A histidine in a loop of the target, met by both the side chains and the backbone of the binder, is the most distinctive residue of this site. The target is a carbohydrate-binding domain-containing protein from Verrucomicrobiota, and the binder is a helical minibinder of 92 residues.

Target sequence: MRTIRPKCWWSVPTLITILFVTACQAVAHQSSLDPKTLPSPKRVAVPRLHGTIILDGQFDEAVWAKAAQLEPFYQNDGSGPEREHTLVRLWYDSQALYLGWTCQDMDIQATMTNRDSKFWEEEVVEFFVAPKSLDRYFELQWNPLGGIFDAIITNTLDANGVSKSFQGDWGYTSKGMRSAVKLKGKLNGSSEKDEFWQVEVRLPFSDLGVKAPKPGEVWRANFYRFNRTKGLPVEQLSWSPTLLPGFHQPNRFGYLEFVR

Starting binder: SREIIEQLIEKLRNLVEDVGADPSEFTNQEVMDFVSSFQENLERVKDYDPEQVAKILKVINRIKFKLRTKPNAVAEVYKDLKELLRELEKLL

Folding the sequences together gives this model.
Amino acid sequence: MRTIRPKCWWSVPTLITILFVTACQAVAHQSSLDPKTLPSPKRVAVPRLHGTIILDGQFDEAVWAKAAQLEPFYQNDGSGPEREHTLVRLWYDSQALYLGWTCQDMDIQATMTNRDSKFWEEEVVEFFVAPKSLDRYFELQWNPLGGIFDAIITNTLDANGVSKSFQGDWGYTSKGMRSAVKLKGKLNGSSEKDEFWQVEVRLPFSDLGVKAPKPGEVWRANFYRFNRTKGLPVEQLSWSPTLLPGFHQPNRFGYLEFVR
Amino acid sequence: SREIIEQLIEKLRNLVEDVGADPSEFTNQEVMDFVSSFQENLERVKDYDPEQVAKILKVINRIKFKLRTKPNAVAEVYKDLKELLRELEKLL
Repeated sequence: MRTIRPKCWWSVPTLITILFVTACQAVAHQSSLDPKTLPSPKRVAVPRLHGTIILDGQFDEAVWAKAAQLEPFYQNDGSGPEREHTLVRLWYDSQALYLGWTCQDMDIQATMTNRDSKFWEEEVVEFFVAPKSLDRYFELQWNPLGGIFDAIITNTLDANGVSKSFQGDWGYTSKGMRSAVKLKGKLNGSSEKDEFWQVEVRLPFSDLGVKAPKPGEVWRANFYRFNRTKGLPVEQLSWSPTLLPGFHQPNRFGYLEFVR
Repeated sequence: SREIIEQLIEKLRNLVEDVGADPSEFTNQEVMDFVSSFQENLERVKDYDPEQVAKILKVINRIKFKLRTKPNAVAEVYKDLKELLRELEKLL
């Protein structure tokens, strides 16, 4: 059974969707997690970029070395550490947020390139960000082929972390956003040591409908990955684990504090 | 090379605007870091127009010299940053 996403209302998993929509919303095993004993969501300071990041498919490690470092990731359900390492690096300037993803992946599988494809059925990294209110956030995804998914989500949770209402604006397009992918390894081939893929992202604040954050400003956000390796369980990874089925748990989003 | 140059121009224009609005929001080191990062990326396009790149590098070196030798020099290099932008735009 896969209860990965509260997108269960959309028609694609018709044979499965009806059975699992209510399961995504009513997670009984999560009631064993006393809210008073849950770990705090993750927090990171995001420094200001005083430099240039060129989005050309060449991941310049030197520029990213002094960025915010978001690692490790965890199995989102709290069952253990990541199997394959994920690192996110963050910068911001007066115009944009910059994300640098590095994903170890011994089995890089991707076939989809069309915007808003179901990338979570293959390899994907995801960024959820709520710059104003926790119940309205942007969902952005990138795959190893440079595919992009973008949506605005309105999601109101009840006291048990189950969506009382969930609406997606799947037609939203992050018009100014740019990304570039770097692959080291064989796409759709045999597993090999030292394979990874990287994504550099420039996300203008205007695409989020906000002004640039000032130093001291805090946003709610989280970072996720689906990692699929033949013969192994699917990894559903998060920087700030939701400890519940699925990624659409805005009360568990981490904190991005923008600093000087 | 054209895409790299366009990204460099966009970034420098934003810096020029920000420094022009309030130079006291920047330290010498922050502008030095930007200009050094800029210079490294400029090397990727030097073969596109070596004579113009040489002119751009002269302006960069003047900015770096002022920032290294004078405290609180960000307001003073504002004019040089505008010159740098104009010289960079000539690559297009």

Every structure and binding effect here comes from computed models of the complex, with nothing measured.

That histidine is H50. From binder helix 2, E30 and F34 rest against it, N41 lies on target I54, and R44 forms a salt bridge with target D56. From helix 1, Q7 and L8 also meet I54, while K11 pairs with target D93. Each candidate mutates the parent, meaning the best binder so far.

Changing R to Y at position 44 gives a large predicted loss. Tyrosine cannot replace arginine's charge pairing with target D56, and the candidate has no reliable docked arrangement. The missing salt bridge is a plausible cause, though the ring may also fit badly.

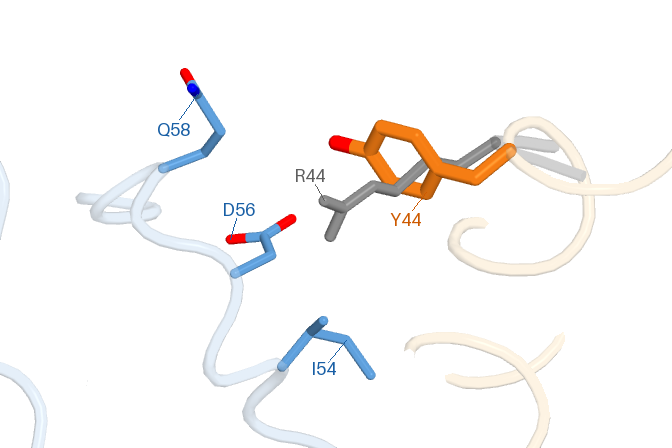
R to Y at position 44, with the old side chain in gray, the new one in orange, and target I54, D56 and Q58 in blue. Here and below, any dashes link polar atoms that lie close in one sampled model; the text follows the consensus of the predictions, so the two can differ.

T to S at position 27, in the loop before helix 2, brings a predicted loss. The threonine only grazes target R260, yet with serine the binder's placement becomes uncertain. So faint a contact does not explain the result.

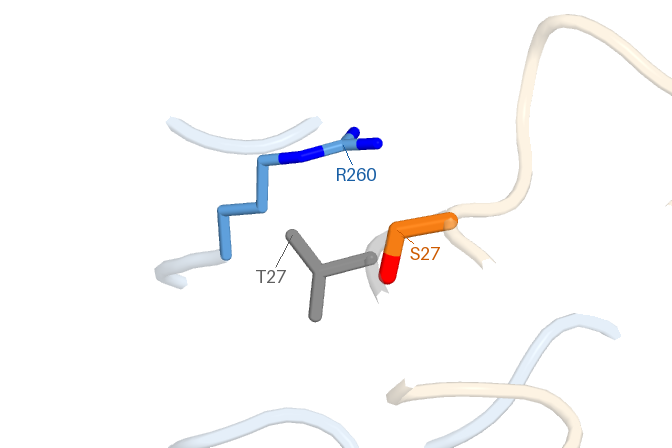
T to S at position 27, beside target R260.

With L to Y at position 15, in helix 1, there is a large predicted gain. Leucine makes no consistent target contact, whereas tyrosine hydrogen bonds to target H50, probably because its longer side chain carries a hydroxyl within reach of the imidazole. Binder F26 also settles against H50, while binder K11 loses a hydrogen bond to target Y98. This candidate becomes the parent.

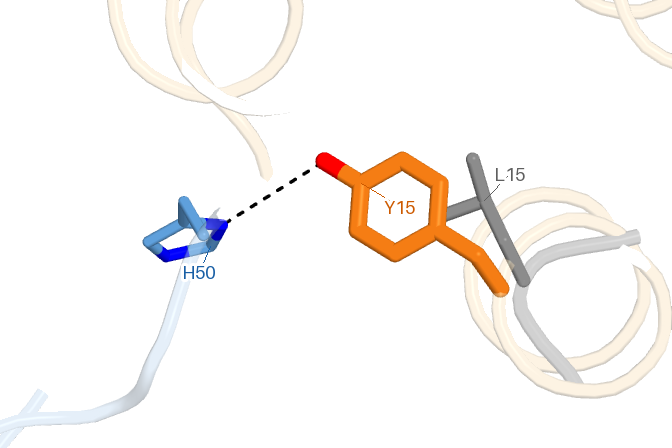
L to Y at position 15, beside target H50.

P to E at position 50, in binder helix 3, leaves predicted binding about the same. Neither residue steadily engages the target, so the new charge has no evident partner. The parent keeps its proline.

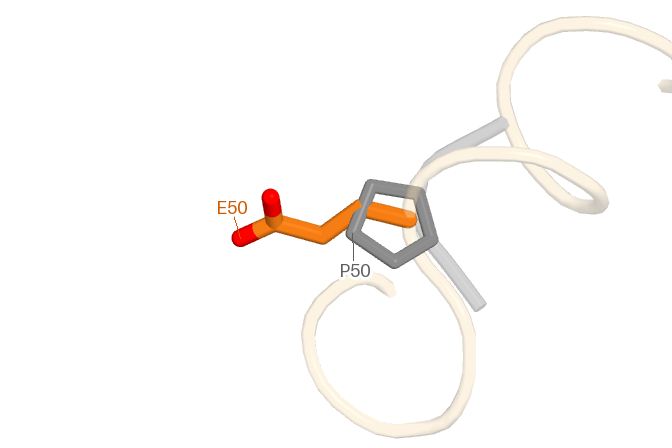
P to E at position 50, with no target residue near enough to draw.

Combining E to N at position 30, D to H at position 33 and R to I at position 44 produces a large predicted loss. In the parent, these helix 2 residues respectively lean on target H50, brush it, and pair with target D56. The candidate cannot be placed with confidence. Removing the salt bridge is a reasonable suspect, but the three effects cannot be separated.

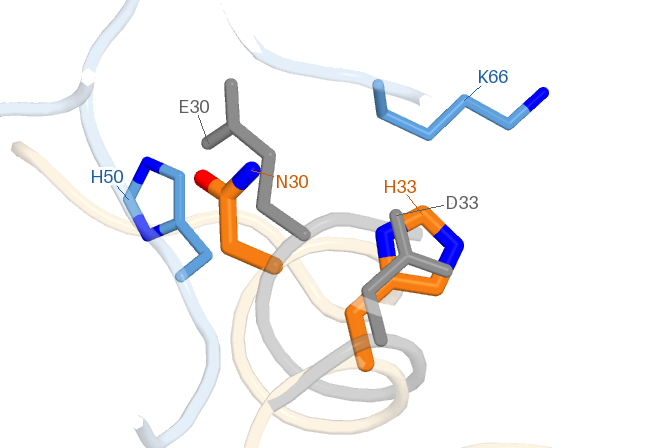
E to N at position 30 and D to H at position 33, with target H50 and K66.

L to M at position 8, N to H at position 41 and R to E at position 44 together cause a large predicted loss. Methionine only skims target I54, where leucine sat snugly. Histidine preserves asparagine's contact with I54 and its hydrogen bond to the backbone of target T52, and adds packing on T52. Glutamate faces target D56 with a like charge, so repulsion and looser packing may both contribute.

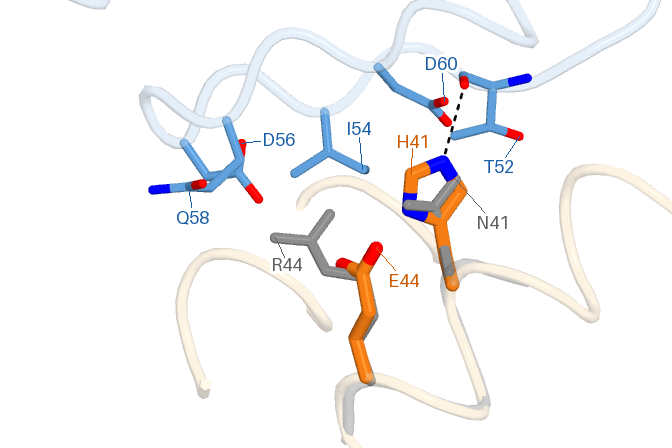
N to H at position 41 and R to E at position 44, with target T52, I54, D56, Q58 and D60.

The next candidate carries N to R at position 14, F to Y at position 26 and F to S at position 38, for a predicted loss. Position 14 still touches target Q95, and position 26 still meets target H50. Serine hydrogen bonds to target T52, which the phenylalanine hardly reached. Elsewhere, binder D18 loses the salt bridge it makes with target R48 in the parent. That may outweigh the new bond, and removing a large hydrophobic side chain could also loosen the binder's fold.

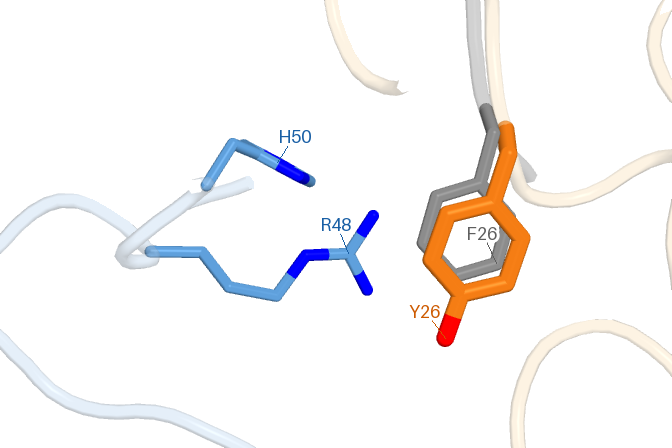
F to Y at position 26, with target R48 and H50.

D to E at position 18, E to D at position 30 and R to E at position 44 add up to a large predicted loss. The acid swaps look harmless by their contacts: position 18 keeps its links to target R48 and S94, and position 30 stays on target H50 while gaining a salt bridge to target R260. The charge reversal beside target D56 is the visible liability, though it need not be the only one.

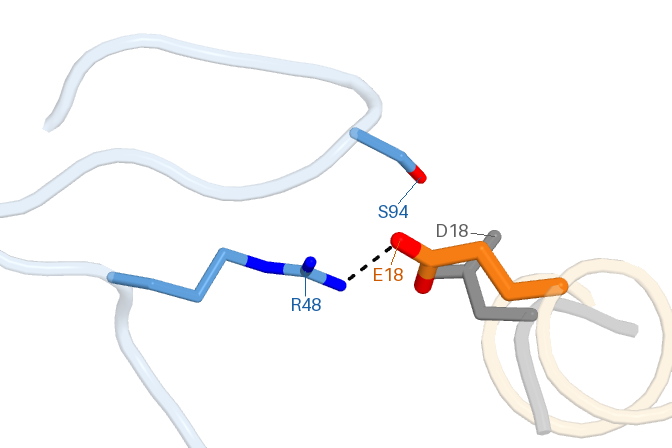
D to E at position 18, with target R48 and S94.

E to K at position 89, in helix 4, is predicted to be neutral. Neither side chain has a lasting target contact, which probably explains why reversing the charge matters so little here. The mutation is not kept.

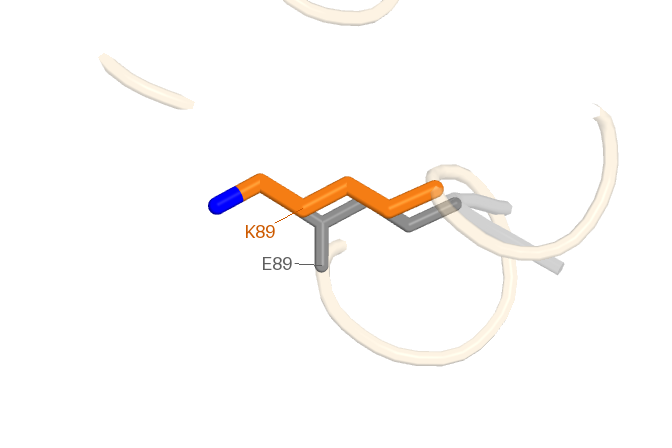
E to K at position 89, with no target residue close enough to show.

On its own, R to E at position 44 yields a predicted loss. The salt bridge to target D56 gives way to neighboring carboxylates, which should repel. Both triple mutants containing this change fare worse, suggesting that their other mutations add a cost.

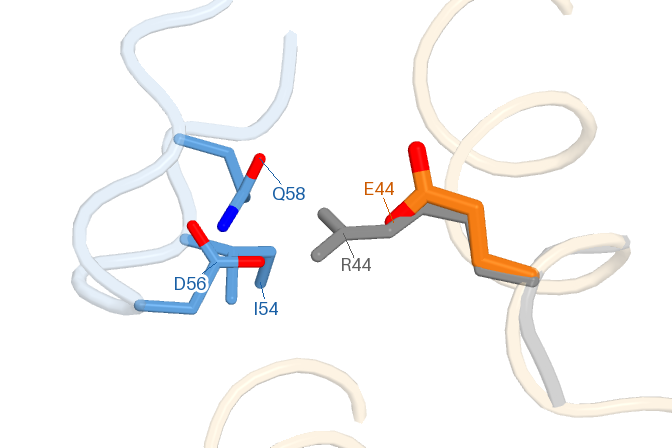
R to E at position 44, with target I54, D56 and Q58.

Mutating Y to I at position 15 results in a large predicted loss. Isoleucine, like the original leucine, finds no stable partner, and the hydrogen bond to target H50 disappears. Binder F26 and F34 also stop packing against H50, and binder D18 loses its salt bridge to target R48. The tyrosine appears to organize this whole patch in a way that neither aliphatic residue does.

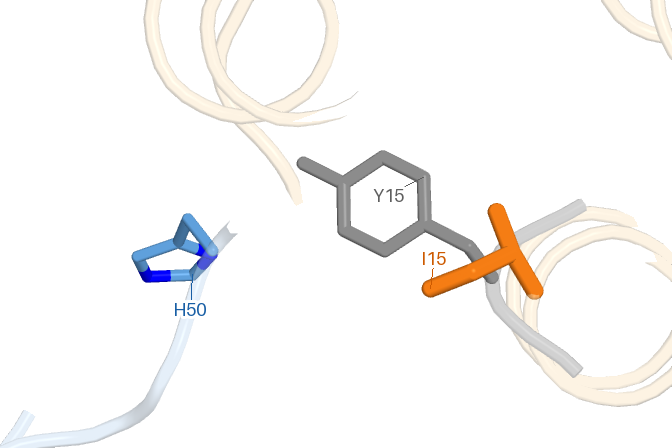
Y to I at position 15, beside target H50.

For R to K at position 44, the prediction is essentially unchanged. Lysine maintains the salt bridge to target D56. Set against tyrosine and glutamate, this suggests that positive charge matters more here than arginine's particular shape. The parent retains R44.

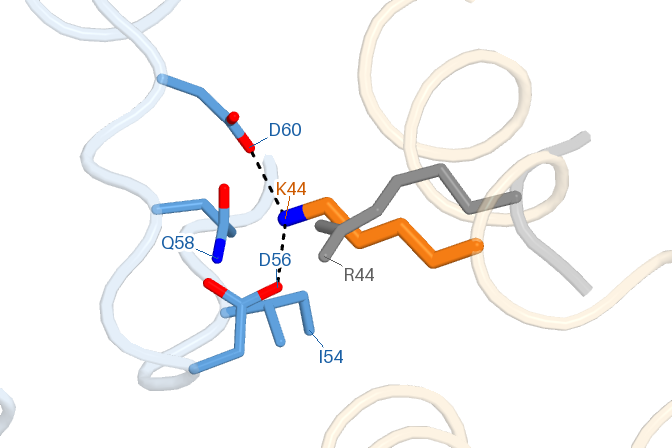
R to K at position 44, with target I54, D56, Q58 and D60.

N to D at position 41 comes out about level with the parent in predicted binding. Aspartate has nearly the same shape, stays on target I54 and still hydrogen bonds to target T52, where asparagine bonded to the backbone. Its charge sits near target D60 with no apparent net cost. It is not carried forward.

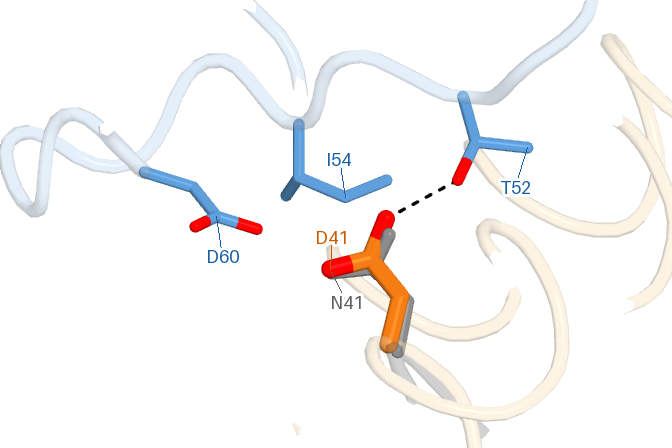
N to D at position 41, with target T52, I54 and D60.

Q to V at position 7, K to S at position 11 and S to L at position 37 jointly deliver a predicted gain. Valine stays on target I54 but lacks glutamine's hydrogen bond to the backbone of target L55. Serine at 11 trades the salt bridge with target D93 for a hydrogen bond to target T52. Leucine at 37 leaves serine's contacts with target G51 and T52 to lie against target A62 and V63, nonpolar partners that suit it.

Around them, binder Y15 now packs against target H50 and binder D33 pairs with target K66, while binder L8 leaves I54 and binder N41 loses its bond to the T52 backbone. Better hydrophobic fit may explain the gain, but no single mutation can take the credit. All three pass into the new parent.

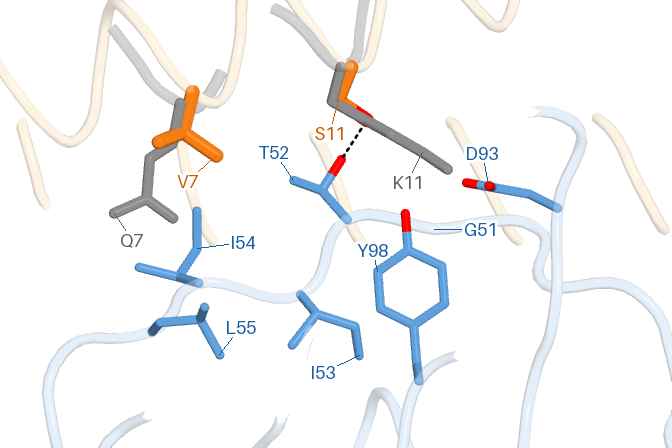
K to S at position 11 and Q to V at position 7, with target residues including T52, I54, L55 and D93.

D to N at position 18, in helix 1, leads to a large predicted loss. The amide still hydrogen bonds to target R48 and S94 and now touches target D93, but it cannot form the salt bridge to R48. The binder shifts: its I4 comes off target I54, its L8 moves from target T52 to I54, its S11 stops packing on T52, and its V7 reaches target L55 and D56. The negative charge seems to hold the helix in register.

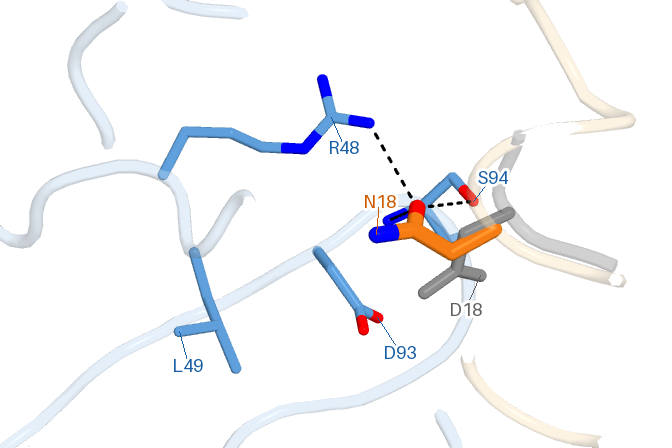
D to N at position 18, with the old binder laid onto the new pose beside target R48, L49, D93 and S94.

From L to W at position 8 comes a large predicted loss. The parent's leucine sits against target T52, and with tryptophan no convincing complex emerges. The indole is probably too bulky for the space between helix 1 and this target loop.

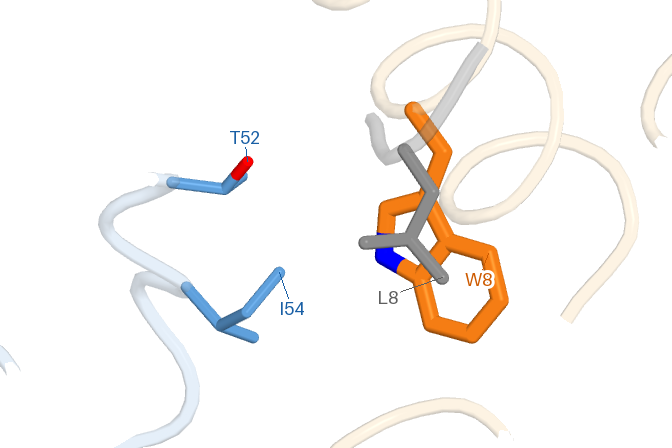
L to W at position 8, laid onto the parent's pose beside target T52 and I54.

A candidate with E to Q at position 25, F to I at position 26 and R to P at position 44 shows a large predicted loss. In the parent, E25 scarcely reaches target R260, F26 covers target R48 and H50, and R44 pairs with target D56. No dependable pose remains. Losing the ring, losing the charge and putting proline into a helix could each do harm.

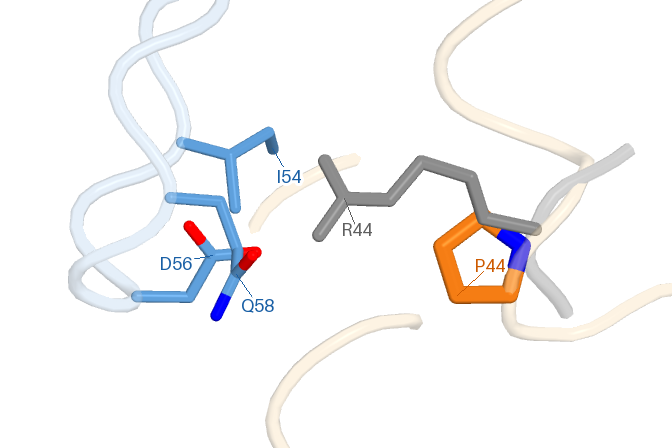
R to P at position 44, laid onto the parent's pose beside target I54, D56 and Q58.

The best design overall carries Q to V at position 7, K to S at position 11, L to Y at position 15 and S to L at position 37. It is a large predicted gain over the start, with a confidently modelled interface.

Final binder: SREIIEVLIESLRNYVEDVGADPSEFTNQEVMDFVSLFQENLERVKDYDPEQVAKILKVINRIKFKLRTKPNAVAEVYKDLKELLRELEKLL

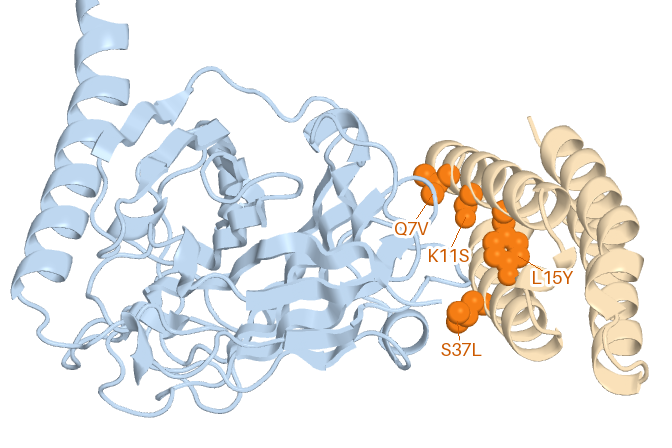
The whole final complex, with the target in pale blue, the binder in pale orange and the side chains that differ from the start as orange spheres.

The predictions favor a binder that surrounds target H50 with aromatic side chains: a hydrogen-bonding tyrosine at position 15, accompanied by F26 and F34. They also favor two charge anchors, an acid at position 18 facing target R48 and arginine or lysine at position 44 facing target D56. Between these, the best model sets the binder's modest aliphatic I4, V7 and L8 along target T52 and I54, a small polar S11 on T52, and L37 on target A62 and V63, with positions 7, 11 and 37 supported only as a set.

The models argue against neutralizing either anchor, an acid at 44, leucine or isoleucine at 15, tryptophan at 8 and, for unclear reasons, serine at 27. The charge changes tried away from the interface, at binder positions 50 and 89, offer no predicted benefit.